Minibinder variants against a DUF7736 domain-containing protein

The target is a DUF7736 domain-containing protein from Hyphomicrobiales, possibly one domain of a longer chain. Its site combines an exposed strand near the C-terminus with a largely hydrophobic surface of helices and loops.

Target sequence: MSSPTTKIFPVDAVMSTVTGILVSEAGIGCIYEVLNWMTGESVYTHQIPRISREAAPVLIALYPDMQSAIDEASQVNGDNWREWLATWRARYGDEIAVPVMNIAQHERIDPMSELVEMVSPERIVTIGVDKP

Starting 70-residue minibinder: SAEAEEAARIVRERVGDLAFFDFIPDEDNGRPPVIVNLPEPGYTKDGPFRFDPERIVVFIINFSADRAAQ

Co-folded model of the target and the binder:
Amino acid sequence: MSSPTTKIFPVDAVMSTVTGILVSEAGIGCIYEVLNWMTGESVYTHQIPRISREAAPVLIALYPDMQSAIDEASQVNGDNWREWLATWRARYGDEIAVPVMNIAQHERIDPMSELVEMVSPERIVTIGVDKP
Amino acid sequence: SAEAEEAARIVRERVGDLAFFDFIPDEDNGRPPVIVNLPEPGYTKDGPFRFDPERIVVFIINFSADRAAQ
Repeated sequence: MSSPTTKIFPVDAVMSTVTGILVSEAGIGCIYEVLNWMTGESVYTHQIPRISREAAPVLIALYPDMQSAIDEASQVNGDNWREWLATWRARYGDEIAVPVMNIAQHERIDPMSELVEMVSPERIVTIGVDKP
Repeated sequence: SAEAEEAARIVRERVGDLAFFDFIPDEDNGRPPVIVNLPEPGYTKDGPFRFDPERIVVFIINFSADRAAQ
């Protein structure tokens, strides 16, 4: 009897999530969909590096070969990323089951609080607009 | 929302089409922060995008129409 705690996602979305590198022509939405499912919250772009690091060991526990994807990530570039992804699609098929994370695996941090801690003042730009 | 669409347009004028951004909506005051992930040098739309905390820029867009006047 299968647990209802998994959901099917395209393999390019999952490989993008586990590596923290967008390697999908579907766009950034694919990472949000996987991470929102795994965490049960609405993830923002600045949270992706942290939450991807949380998700990777959870995914590797189910799919040990994904450790190789992380090890290879520094070598993925504009010239080879499609061929690289094709090797993973050959291994897993077009879609793969993704678990949810529990409270011990995922830290919920307020998106604004995290942003303030991450960004130095010179990277905050205020723009006044007189009329929309 | 109309303010979110205008903020997105303003941000895209400043950082270009290759940056990823989203915002934290604030329906009460109309000043959503826009969080921008700038691409590394040499990025093209056909290549992989690496998320880097050091390439985050935050835009705060203050619309002065009827809300800032109070």

The binder's third strand pairs with target residues R123 to V129, its first two strands lie across target Y44 to H46 and M112, and a loop reaches target L22 and W81. Every structure and effect on binding here comes from computation, not experiment. Each mutant is built on and compared with the reference, the best design so far. Edits always name binder residues.

1. R14T shortens a first-helix arginine that rests on target I127. Our model suggests that this hinders recognition of the target. Threonine only grazes I127, so side-chain reach probably matters here.

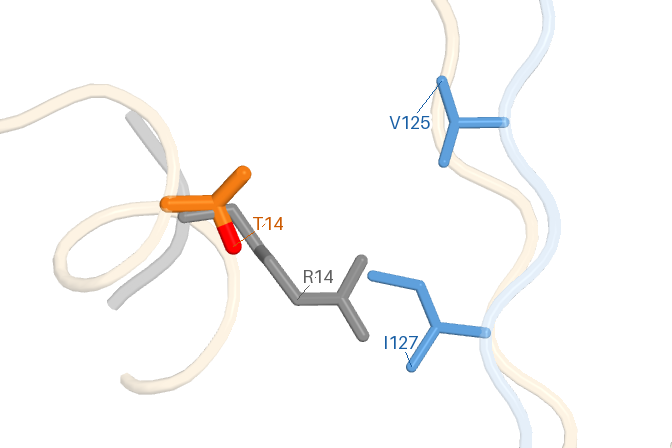
R14T beside target V125 and I127, with the old side chain gray, the new one orange and target residues blue. Each close-up shows one of several predicted models, with close polar atoms joined by dashes; the description keeps to bonds found in a majority of the models.

2. R14L/I35T/F51W changes the same arginine, a second-strand isoleucine against target H46 and L115, and a loop phenylalanine among target I28, I31 and I48. With these edits, the complex is predicted to form far less readily. Leucine scarcely reaches target I127, threonine loses H46, and tryptophan adds target G20 and T45. Lost packing or crowding by the larger ring could be responsible.

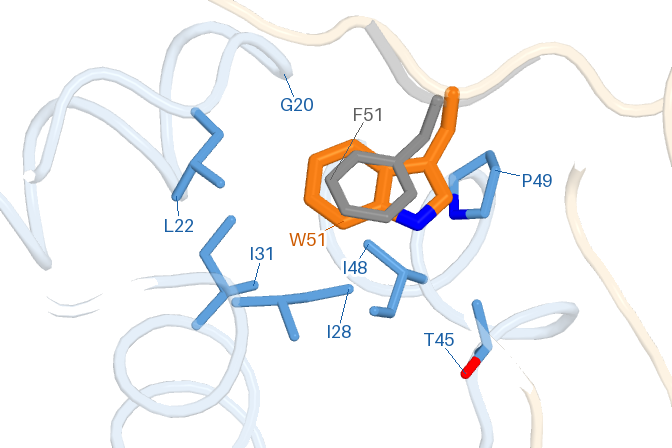
F51W among target G20, I28, I31, T45 and I48.

3. I56Y replaces a third-strand residue that sits against target H46 and V119 and hydrogen bonds through its backbone to target R123. In our computational screen, it is predicted to weaken binding greatly. No reliable bound arrangement emerges, possibly because the space cannot hold an aromatic ring.

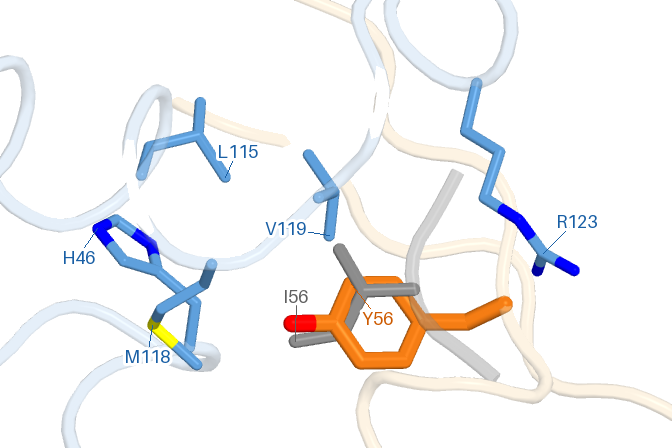
I56Y near target H46, V119 and R123.

4. I24L/N62D/D66A alters a first-strand contact with target Y44, P111 and M112, a third-strand residue paired with target I127 and V129, and a second-helix aspartate with no stable partner. The model suggests enhanced recognition, and this mutant becomes the reference. Leucine adds target H46, and the new aspartate keeps the pairing. Alanine forms a backbone hydrogen bond with target V129 and nestles against it and K131. This extension of the interface plausibly helps, though no edit is isolated.

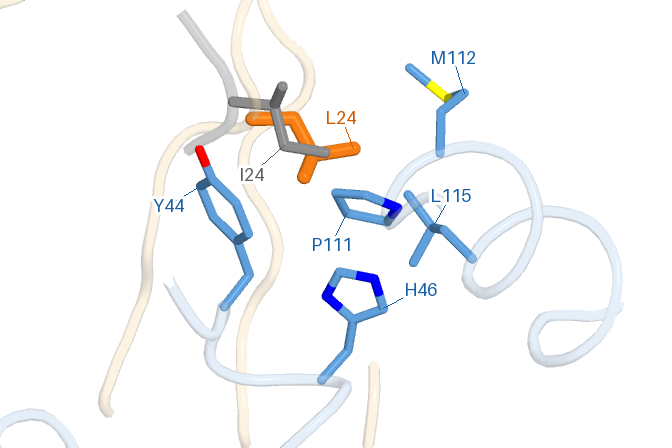
I24L beside target Y44, H46, P111 and M112.

5. F20I/F59W/I61T changes a first-strand ring on target L22 and I28, a third-strand ring on target V125 and I127, and a nearby isoleucine also on I127. The complex is expected to form far less readily. The binder cannot be placed with confidence, so contacts cannot say which edit is responsible.

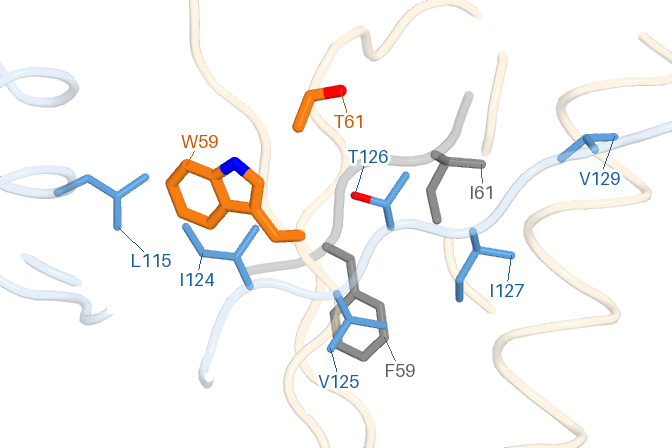
F59W and I61T, laid onto the reference pose, near target V125, I127 and V129.

6. G47T/R50W/I60K replaces a loop glycine skimming target G78 and W81, a loop arginine that touches target I21 and bonds to the backbone of A73 and V76, and a third-strand isoleucine on target T126. The screen predicts weaker binding. Threonine meets G78, and tryptophan covers target I21, A73 and S74 without the arginine's hydrogen bonds. Lysine keeps the strand pairing but trades T126 for target I124. The lost hydrogen bonds may outweigh the new packing.

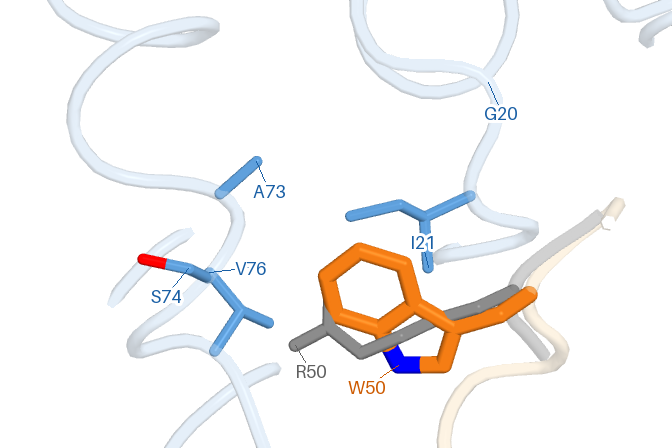
R50W near target I21, A73, S74 and V76.

7. P33V replaces a second-strand proline lying on target M112. Our model suggests that it improves recognition, and it is carried forward. Valine itself only brushes target M112 and L115, but binder P25 gains target P111 and binder I60 gains target I124. Valine suits a strand better than proline and may help the sheet settle.

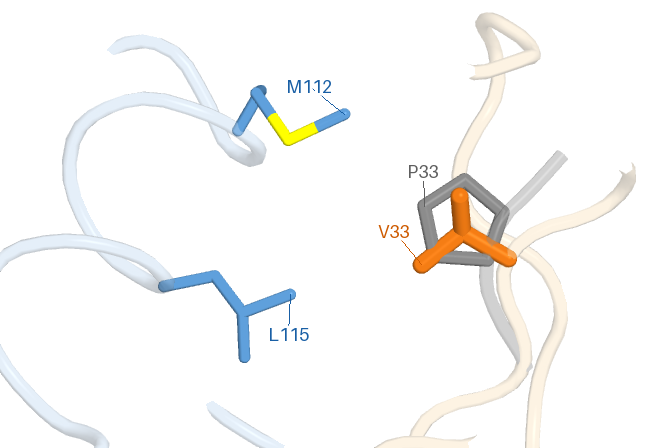
P33V beside target M112 and L115.

8. L24I reverts a leucine that now touches target P111, M112 and L115. The complex is predicted to form about as readily, so the reference stands. Isoleucine contacts target Y44 and M112, while binder P25 loses target P111. The patch appears to accept either isomer.

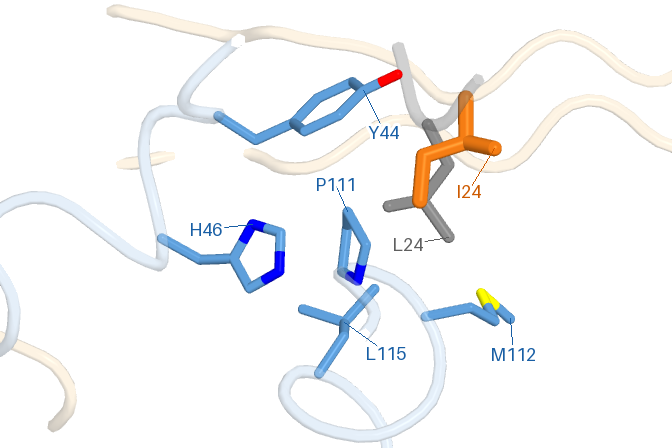
L24I near target Y44, P111, M112 and L115.

9. D26Y/F51K/P53L edits a first-strand aspartate grazing target M112, the loop phenylalanine on target L22, I28, I31 and I48, and a loop proline contacting target P49, M118 and R123. In the screen, binding is predicted to weaken sharply. Tyrosine reaches M112 and leucine meets target T45, I48 and P49, but lysine leaves the hydrophobic cluster, and binder L24 loses target P111 and M112. A charge in place of the ring is a likely cause, which a new salt bridge from binder E40 to target R123 does not offset.

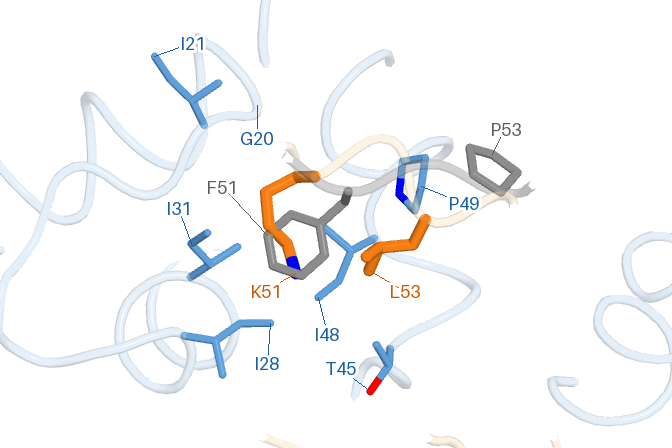
F51K and P53L near target I28, I31, T45, I48 and P49.

10. F21L changes a first-strand residue with no lasting target contact. The model suggests that recognition is essentially unaffected, and the edit is not kept. Leucine also stays out of the interface, which probably explains the tolerance.

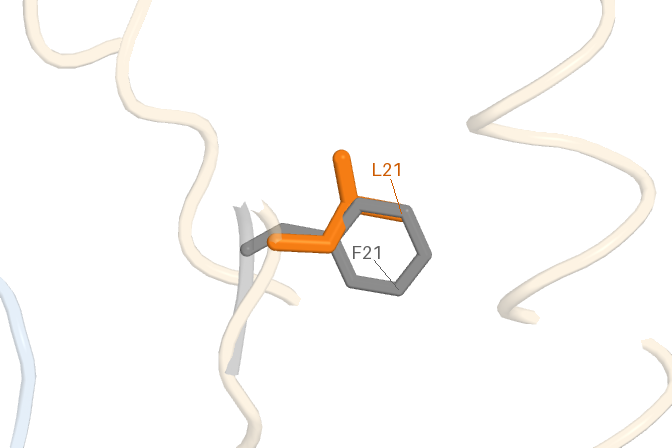
F21L, with no target residue close enough to draw.

11. F21L/L24I/P32L combines the edits of mutants 8 and 10 with replacement of a second-strand proline. Of the old residues, only the leucine steadily touches the target, at P111, M112 and L115. The complex is predicted to form more readily, giving a new reference. Isoleucine lies against target Y44, P111 and M112, binder I56 gains target M118, and neither new leucine engages the target. Since the other edits are neutral alone, P32L may help by regularizing the strand, although a joint effect remains possible.

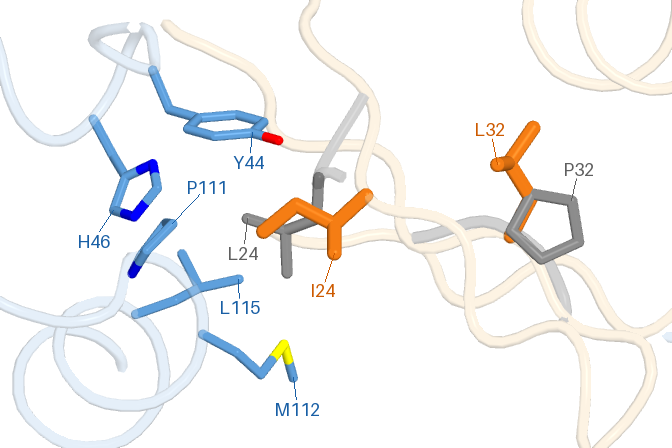
L24I and P32L, with target Y44, P111 and M112.

12. F20I/I24M/A66H changes the ring on target L22 and I28, the isoleucine just restored, and the alanine on target V129 and K131. The screen predicts about the same binding, and the reference stays. Binder I20 keeps only I28, and histidine retains V129 and its backbone bond but loses K131. Methionine spreads onto target H46 and L115, perhaps balancing those losses.

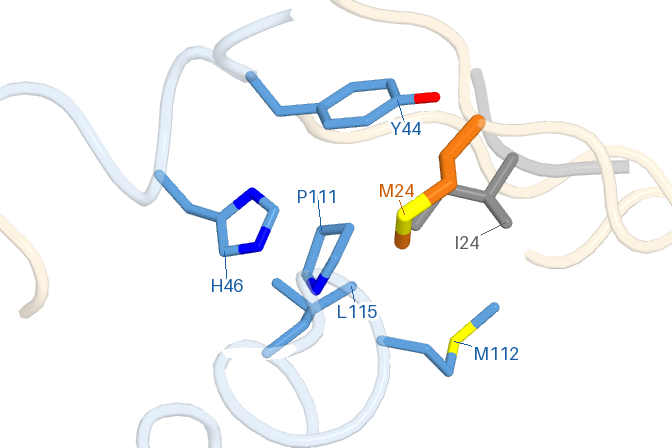
I24M among target Y44, H46, P111, M112 and L115.

13. N37L/A65G/A66L replaces a second-strand asparagine hydrogen bonded to target T45, a second-helix alanine grazing target V129 and D130, and its neighbor on target V129 and K131. Our model suggests that these edits hinder recognition. Binder L37 touches T45 without bonding, glycine makes no steady contact, and binder L66 meets V129 and D130 but loses the backbone bond. Missing hydrogen bonds, or a helix loosened by glycine, could account for the decline.

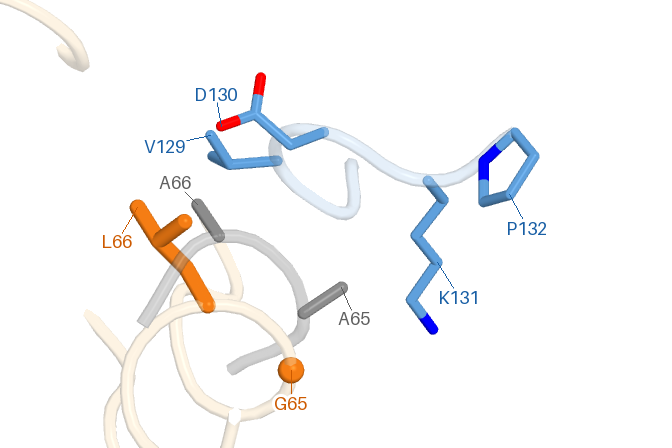
A66L and A65G near target V129, D130 and K131.

14. P48R/I60V/A66S alters a loop proline against target V76, N77 and W81, the isoleucine on target I124 and T126, and the alanine on target V129 and K131. The complex is expected to form less readily. Arginine trades V76 for target I21 and a bond to the backbone of target L22, while binder D46 loses its bond to W81. Valine gives up I124 and serine gives up K131. A shifted loop and thinner packing may both contribute.

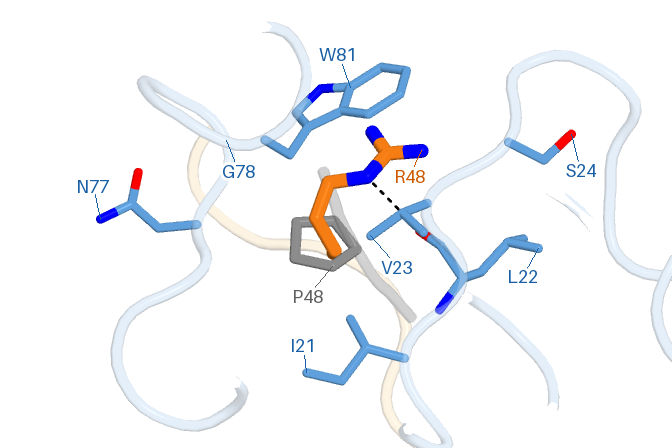
P48R near target I21, L22, N77 and W81.

15. G47E/F49V/A65I changes the loop glycine skimming target L22, G78 and W81, a loop phenylalanine that lies on and pairs with L22, and the alanine grazing target V129 and D130. In the screen, binding is predicted to weaken. Glutamate meets G78, valine keeps both interactions with L22, and isoleucine touches D130. These contacts do not explain the result, though binder P48 loses target V76 and binder I56 loses target M118.

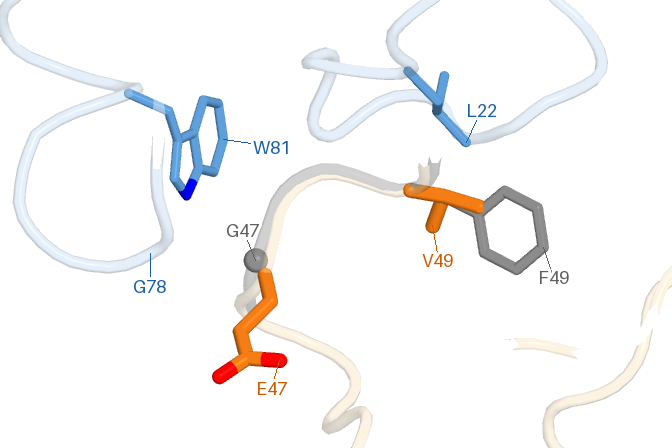
F49V and G47E beside target L22, G78 and W81.

16. F59G removes the third-strand ring resting on target V125 and I127. The model suggests little effect on recognition, and the reference is retained. Glycine hardly reaches V125, so the ring seems dispensable, perhaps because neighboring backbone bonds hold the strand. With F20I tolerated in mutant 12, suspicion for mutant 5 falls on the bulk of F59W or on I61T.

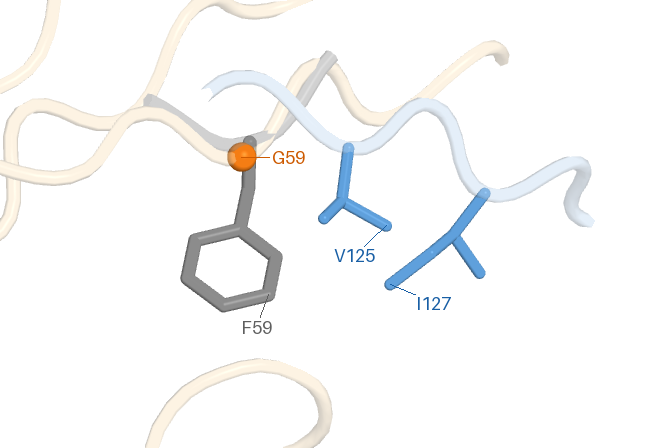
F59G beside target V125 and I127.

17. I35K/R55L/F63D replaces the isoleucine on target T45, H46 and L115, a loop arginine just brushing target R123, and a loop phenylalanine on target V129. The complex is predicted to form far less readily. No dependable pose results. Placing charges on hydrophobic contacts is a plausible cause, but the edits cannot be separated.

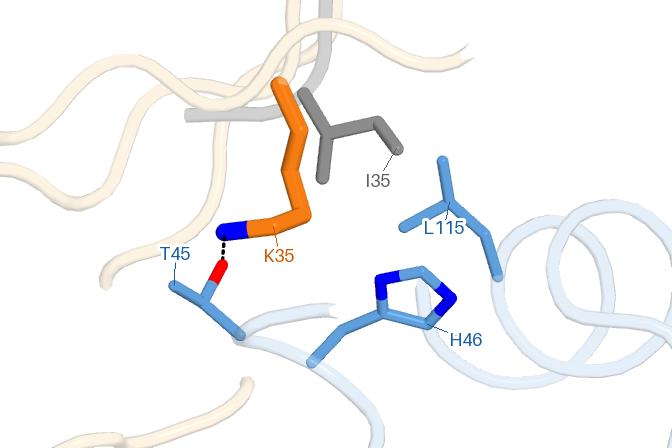
I35K near target T45, H46 and L115.

The best design overall is mutant 11, which is predicted to bind far better than the start and has a confidently modelled interface. It carries F21L/P32L/P33V/N62D/D66A, with position 24 back at isoleucine.

Final sequence: SAEAEEAARIVRERVGDLAFLDFIPDEDNGRLVVIVNLPEPGYTKDGPFRFDPERIVVFIIDFSAARAAQ

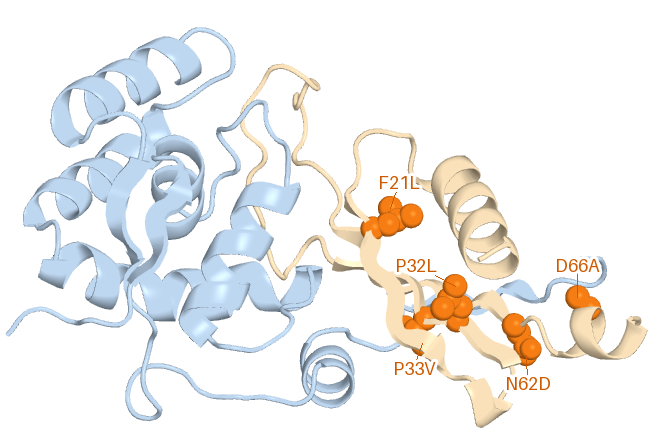
The final complex, with the target pale blue, the binder pale orange and side chains that differ from the start as orange spheres.

The predictions favor a binder strand paired along target R123 to V129, with binder A66 extending the backbone bonding. They favor hydrophobic side chains at binder F51, against target I28, I31 and I48, and at binder I35 and I56, around target H46. The evidence for positions 35 and 51 comes only from combined edits, as does that for keeping the hydrogen bonds of binder N37 and R50. Binder R14 supplies reach toward target I127, and the second strand fares better with leucine and valine than with prolines at 32 and 33.

Binder position 24 appears to accept isoleucine, leucine or methionine, and the rings at 21 and 59 can each be spared. The predictions argue against tyrosine at 56 and threonine at 14 and, less directly, against charges at 35, 51 or 63 and bulky replacements in the loop from 47 to 51.